Student: How can a binder cover a patch of leucines, prolines and tryptophan while also satisfying the charged side chains beside it? That is the problem at this site on a 2OG-Fe(II) oxygenase from Pseudomonadota.

The target is: MTNLGPLGWVSDKGRGYRYQPTHPVTGAPWPAIPAMLLDAWRDIGGYDLPPEACLLNWYEPGAKMGLHQDRDEQDLAAPVVSVSLGDSATFRIGGTARSDPTRSFRLASGDAMALTRDSRLAFHGVDRILAGTSDLLPRGGRINLTLRRVSAR

The starting minibinder, of 94 residues, is: DDEEDDRNAALAKDAGNPHVQRFRAIHRRFRRARRRGDQDAMRRALREAFQVLREVRGNPALFDRVFEVMKKLMLAAIESGLLFFVAALIKEFR

Here is the predicted structure of the unmutated complex.
């Protein structure tokens, strides 16, 4: 995983998870969020302020992610916008309680989606990466770019 | 550092292979360039790393092991501001 934008999501053994403006090892600021991703945020985010963070995760073929919520941001009215590249994923989304019924759908390369308003705190995850569904990445896998606004309004 | 140690451990079994020796030298050069903020040197190292990856395509098991280290190198480059350069190299790799 790595970060783009004014704030990056980091962790280390002594301090746990947090957003910060600089790389914990190099001290350098994170690179700017590309304009194309800022456009996606504006087009589907339904929010009047720009994102402050973009997490890049590169998943192995066959990877999965259990149901979780994205709650580490100060303003939960701001969306979470996800852009997918590479192999397709089976995305799973439920409600705001862990026991709520879930449904799944496919996210293919080039797809964007948003968790907004009623879905902002939905439990969600990835059941699996569908190997061989894209030739974009040399060994397959999936890149996910997740845009967030961290700070309070 | 733990991720660099893991990357090196992943190729330890291949240490006698000339392509692996070249890849590890390129990786060291990339790390030095990154420490001094030399993006041109980082770009040159990345291009050479992709060339080694191309040269090992005929050995699927070795390719997979080299590619695991290459992924971490690409992520380090992306966080250093080279996203579009990495994307171009991936596109050209075909």
């Amino acid at each position: 995983m790595t970060n783009l934008g004014p704030l990056g999501w980091v962790s280390d053994k002594g301090r746990g998870y947090r957003y910060q403006p600089t790389h914990p090892v190099t001290g350098a600021p994170w690179p700017a969020i590309p304009a194309m991703l800022l456009d996606a945020w504006r087009d589907i985010g339904g929010y009047d302020l720009p994102p402050e963070a973009c997490l890049l995760n590169w998943y192995e073929p066959g990877a999965k992610m259990g149901l979780h919520q994205d709650r580490d941001e100060q303003d939960l009215a701001a969306p979470v916008v996800s852009v997918s590249l590479g192999d397709s994923a089976t995305f799973r989304i439920g409600g705001t309680a862990r026991s709520d019924p879930t449904r799944s759908f496919r996210l293919a390369s080039g797809d964007a989606m948003a968790l907004t308003r009623d879905s902002r705190l939905a439990f969600h995850g990835v059941d699996r990466i569908l190997a061989g569904t894209s030739d974009l990445l040399p060994r397959g896998g999936r890149i996910n770019l997740t845009l967030r606004r961290v700070s309070a309004r | 550092d733990d991720e660099e140690d893991d990357r090196n451990a992943a190729l330890a079994k291949d240490a006698g292979n000339p392509h692996v020796q070249r890849f590890r030298a390129i990786h060291r050069r990339f790390r030095r360039a990154r420490r001094r903020g030399d993006q041109d040197a980082m770009r040159r190292a990345l291009r050479e790393a992709f060339q080694v990856l191309r040269e090992v395509r005929g050995n699927p098991a070795l390719f997979d092991r080299v590619f695991e280290v290459m992924k971490k190198l690409m992520l380090a480059a992306i966080e250093s501001g080279l996203l579009f350069f990495v994307a171009a190299l991936i596109k050209e790799f075909r």

Tutor: Every structure and outcome here is a computed prediction, plausible but untested by experiment. The binder meets the site with two helices. On helix 4, F63 and F67 lie against target R139, K71 and M74 against target W58, and I78 against target T2 and L56. Binder D64 and K71 form salt bridges with target R139 and E60 respectively, and binder E79 hydrogen bonds to target T2 and H23. Helix 5 rests on the target's P34 and P138.

Student: What happens with K71->F/M74->F, in helix 4?

Tutor: The modelled interaction gets much weaker. Both original side chains lie against target W58, and the lysine also pairs with target E60. Phenylalanines cannot keep that salt bridge and may crowd the tryptophan, but the candidate has no reliable placement, and neither replacement can be blamed alone.

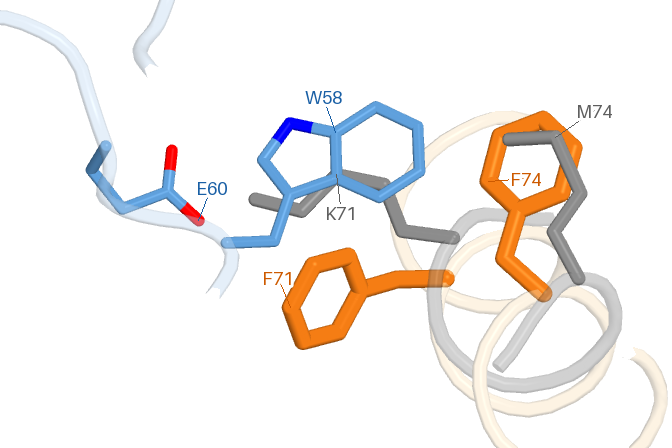
K71->F/M74->F is overlaid on the earlier pose near target W58 and E60, with old side chains gray, new ones orange and target residues blue. These views use one predicted model apiece and draw its polar contacts as dashes; some don't hold up in repeat predictions, and the text doesn't count them.

Student: And I90->L, in helix 5?

Tutor: It comes out ahead in the prediction and becomes the running best. Leucine touches target P138 as isoleucine does, and binder F84 gains a contact with target M36. Moving the side chain's branch away from the backbone may let the helix settle more comfortably.

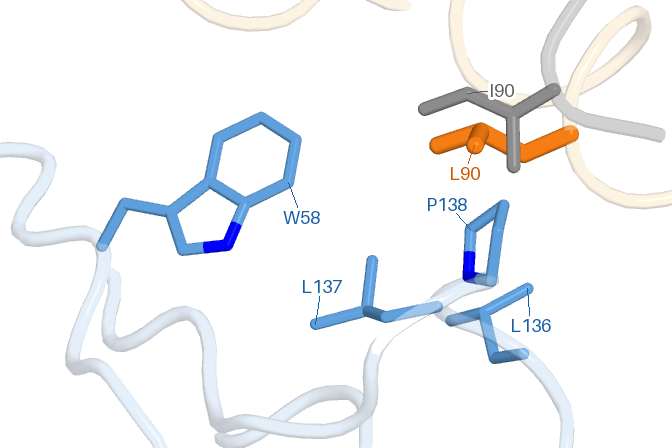
I90->L is shown with target W58, L136, L137 and P138.

Student: How does I78->S/E79->S fare, in helix 4?

Tutor: It falls far behind in the prediction. In the running best, I78 covers target L56 and E79 hydrogen bonds to target T2. Serines are probably too short for these jobs, though the candidate's position on the target is too uncertain to tell.

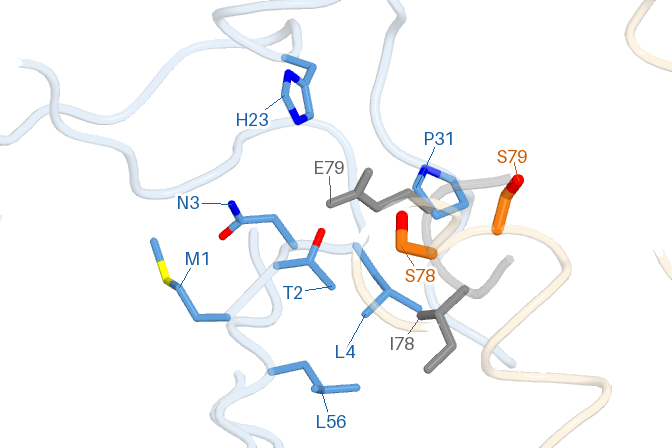
I78->S/E79->S is overlaid on the earlier pose near target T2, H23 and L56.

Student: What about I78->L/E79->L at the same positions?

Tutor: Again the modelled interaction is much weaker, with no trustworthy pose. Leucine keeps position 78 nonpolar but changes the shape offered to target L56, and at 79 it cannot hydrogen bond to target T2. Hydrophobicity alone seems insufficient for this pair.

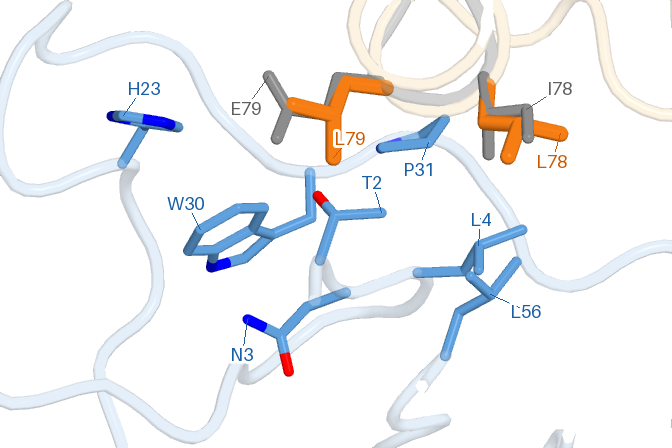
I78->L/E79->L is overlaid on the earlier pose near target T2, W30 and L56.

Student: What does F63->M do, earlier in that helix?

Tutor: The prediction is about level, so the running best stays. Phenylalanine touches target P138 and R139, whereas methionine keeps only R139. Binder F67 picks up target W58, which may offset the loss.

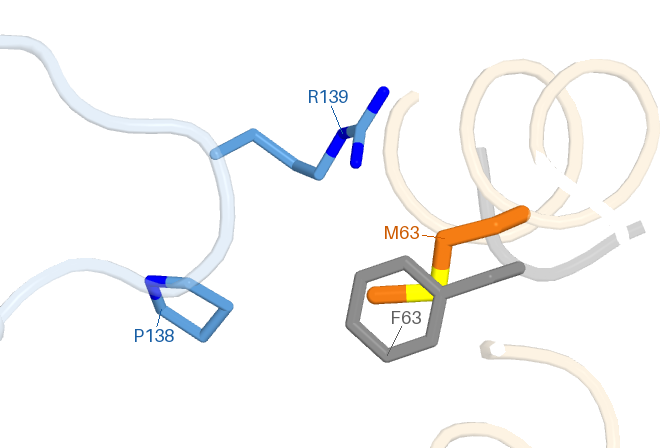
F63->M is shown beside target P138 and R139.

Student: And L83->V, in helix 5?

Tutor: That candidate comes out far behind in the prediction. Leucine only grazes target L4, P34 and L56, and valine grazes P34 alone. The shorter side chain may leave a gap, and valine suits helices less well, but such light contacts do not fully explain so large an effect.

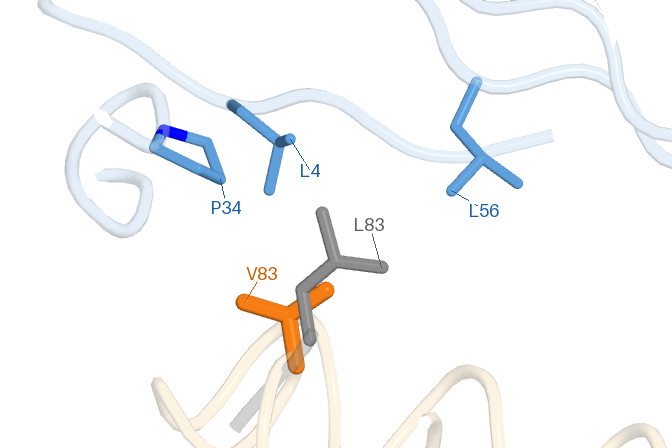
L83->V is shown with target L4, P34 and L56.

Student: What comes of F67->N/E79->W, both in helix 4?

Tutor: The modelled interaction weakens sharply, and no dependable arrangement emerges. The candidate gives up both the ring against target P138 and R139 and the carboxylate that bonds to target T2. Either loss, or tryptophan's bulk, could be responsible.

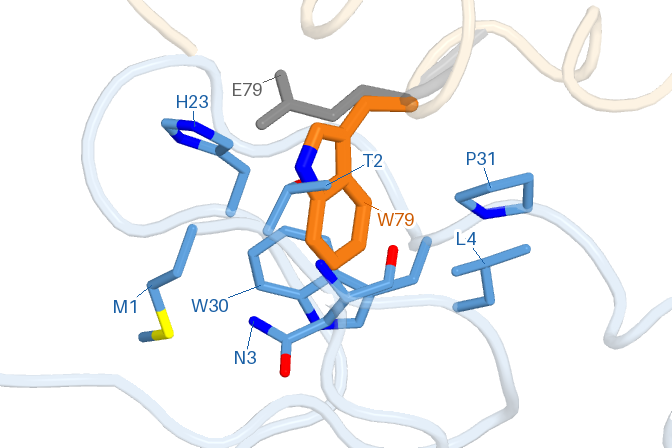
E79->W is overlaid on the earlier pose near target T2, H23, W30 and P31.

Student: How about P60->E, in the binder's helix 4?

Tutor: The modelled interaction gets stronger, and this replacement joins L90 in the running best. Proline has no lasting target contact, while glutamate just reaches target R139, although binder L75 loses its contact with target W58. A negative charge near the arginine may help, as may removing a proline from a helix.

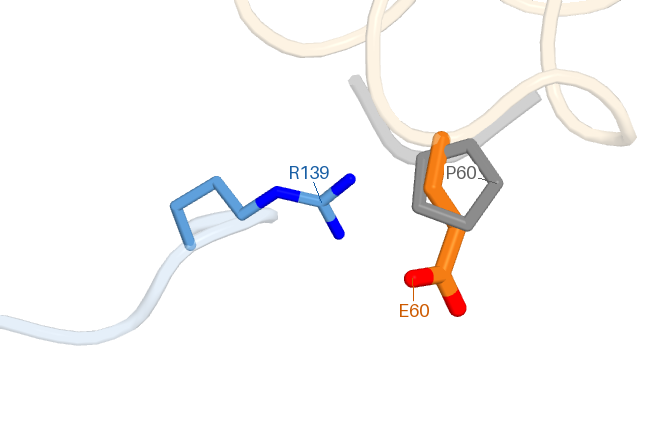
P60->E is shown with target R139.

Student: And R34->M, over in helix 2?

Tutor: The prediction is essentially unchanged, and the replacement is not kept. Arginine only brushes target T26, and methionine makes no consistent contact, so the position seems peripheral. Binder L75 regains target W58 without evident benefit.

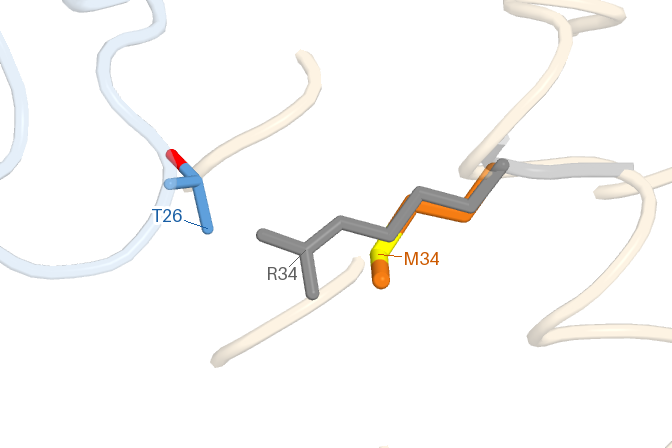
R34->M is shown with target T26.

Student: Back in helix 4, what does F63->Y give?

Tutor: It lands far behind in the prediction. Tyrosine keeps target R139 but loses P138, and binder F84 loses target M36. Methionine here also loses P138 at no clear cost, so that contact is an unlikely explanation. Perhaps the added hydroxyl fits poorly and shifts the binder.

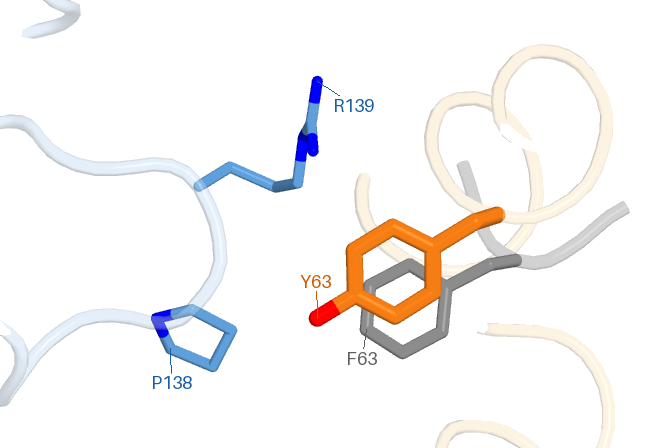
F63->Y is shown beside target P138 and R139.

Student: What about D64->Q/L90->G, one in each contacting helix?

Tutor: The modelled interaction becomes much weaker, leaving the pose unresolved. Glutamine lacks the charge that pairs D64 with target R139, and glycine has no side chain to lay against target P138. Glycine may also loosen helix 5, but these effects cannot be separated.

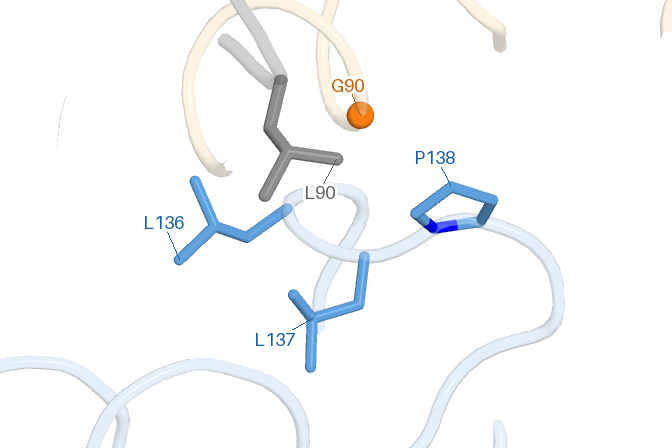
L90->G is shown with target L136, L137 and P138.

Student: And S80->F, in helix 4?

Tutor: It comes out behind in the prediction. Serine and phenylalanine both merely skim target P31, so the contacts give no clear reason. The large ring may simply be left exposed.

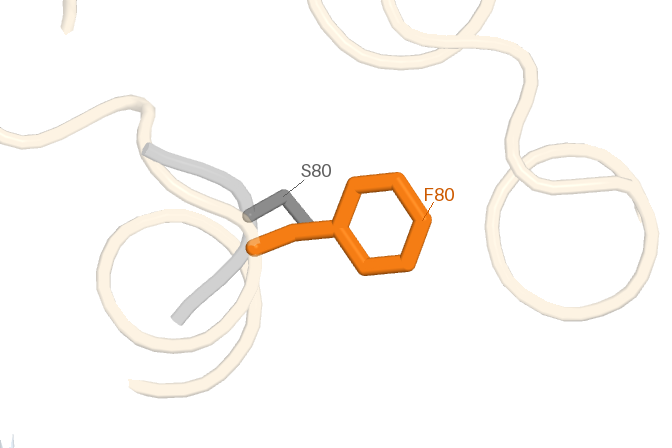
S80->F is shown with no target residue close enough to draw.

Student: How does F67->Y fare in the same helix?

Tutor: This candidate comes out ahead in the prediction, and Y67 is carried forward. The ring stays against target P138 and R139 but leaves target W58, which binder L75 now touches. Binder L90 also gains target L136 and L137. The benefit may come from this adjusted packing, since no hydrogen bond to the target appears for the hydroxyl.

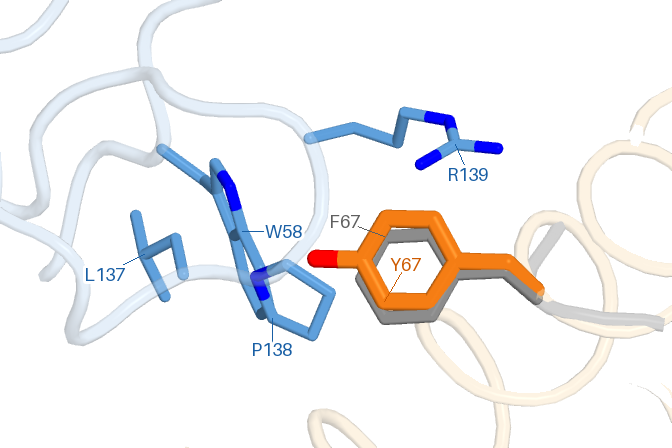
F67->Y is shown with target W58, L137, P138 and R139.

Student: What does E79->F do on its own?

Tutor: The modelled interaction gets much weaker. Phenylalanine touches target T2 and P31 but loses the hydrogen bond to T2, and binder F84 comes away from target P34. This isolates position 79 and suggests that its polar contact is worth more than added nonpolar surface.

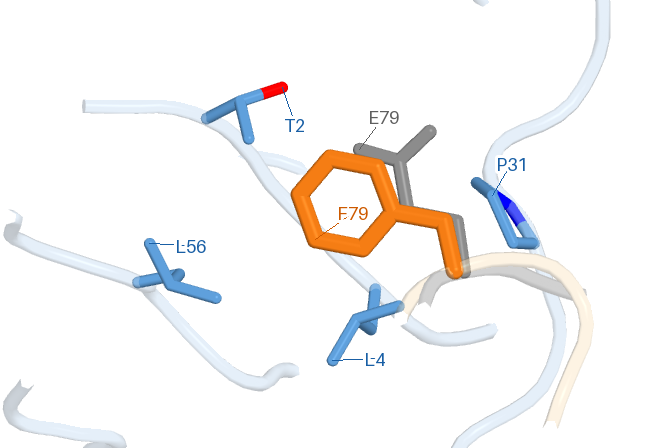
E79->F is shown near target T2, L4, P31 and L56, with the old binder overlaid on the new pose.

Student: And D64->W/F93->R, across helices 4 and 5?

Tutor: The pair ends up behind in the prediction. Tryptophan lies against target R139 in place of a salt bridge. Arginine keeps the phenylalanine's contact with target P138 and adds hydrogen bonds to the backbone of target D135 and L136. Those may fail to repay the lost charge pair, though neither replacement is seen alone.

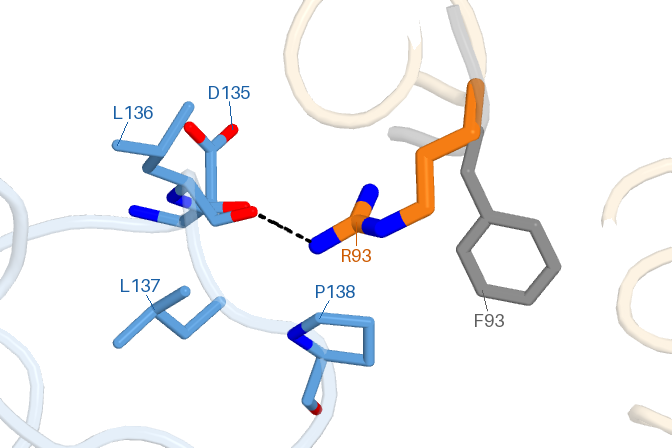
F93->R is shown with target D135, L136, L137 and P138.

Student: What happens with R7->V/A87->L, in helices 1 and 5?

Tutor: The modelled interaction strengthens, and both enter the running best. Position 7 has no steady contact with the target either way. At 87, alanine scarcely reaches target L136, whereas leucine sits against L85 on a target strand. Filling that space is a plausible cause, though it is not isolated. The gain comes despite binder E68 lying near the like charge of target E60.

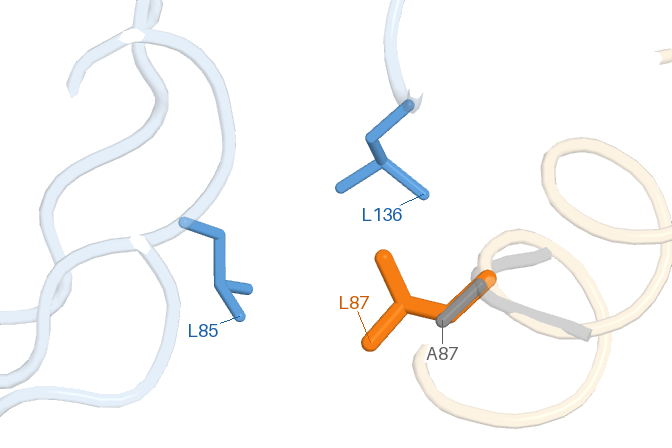
A87->L is shown with target L85 and L136.

Student: And E60->M, in the binder's helix 4?

Tutor: It comes out about even in the prediction, so glutamate stays. In the running best, binder E60 now forms a salt bridge with target R139, which methionine only grazes. That bridge therefore seems dispensable, and the earlier gain here may owe more to removing proline than to adding charge.

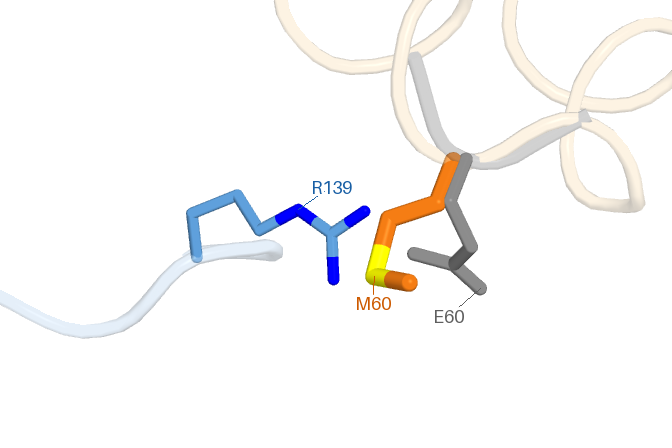
Binder E60->M is shown with target R139.

Student: Which design is best overall?

Tutor: The one carrying R7->V/P60->E/F67->Y/A87->L/I90->L, which comes out far ahead of the start in the prediction and has a confidently modelled interface.

Its sequence is: DDEEDDVNAALAKDAGNPHVQRFRAIHRRFRRARRRGDQDAMRRALREAFQVLREVRGNEALFDRVYEVMKKLMLAAIESGLLFFVLALLKEFR

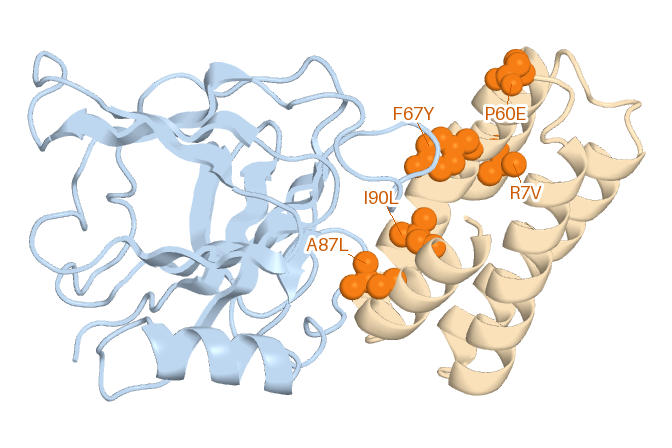
The whole final complex is shown with the target pale blue, the binder pale orange and side chains that differ from the start as orange spheres.

Student: So what does this target want from a binder?

Tutor: The predictions favor a closely fitted nonpolar face with a few polar partners. Against the target loop at P138 and R139, they favor phenylalanine or methionine at binder position 63 and tyrosine over phenylalanine at 67. On helix 5, they favor leucine at 83 and 90, and probably at 87, meeting target L145, the L137 and P138 pair, and L85 respectively. Binder F84 covers target P34 and M36, and binder F93 adds to the cover of target P138.

Among the polar positions, glutamate at binder 79, hydrogen bonded to target T2, has the clearest support. The best design also keeps D64 and K71 opposite target R139 and E60, and M74 and I78 on target W58 and L56, although the evidence for these comes only from paired replacements. Binder position 60 accepts glutamate or methionine.

The predictions argue against proline at binder 60, tyrosine at 63, phenylalanine at 79 or 80, and valine at 83, and against the pairs that remove the charge at 64 or 71. Extra hydrophobic bulk appears useful where it reaches a nonpolar partner, and costly where it displaces a polar contact that the interface depends on.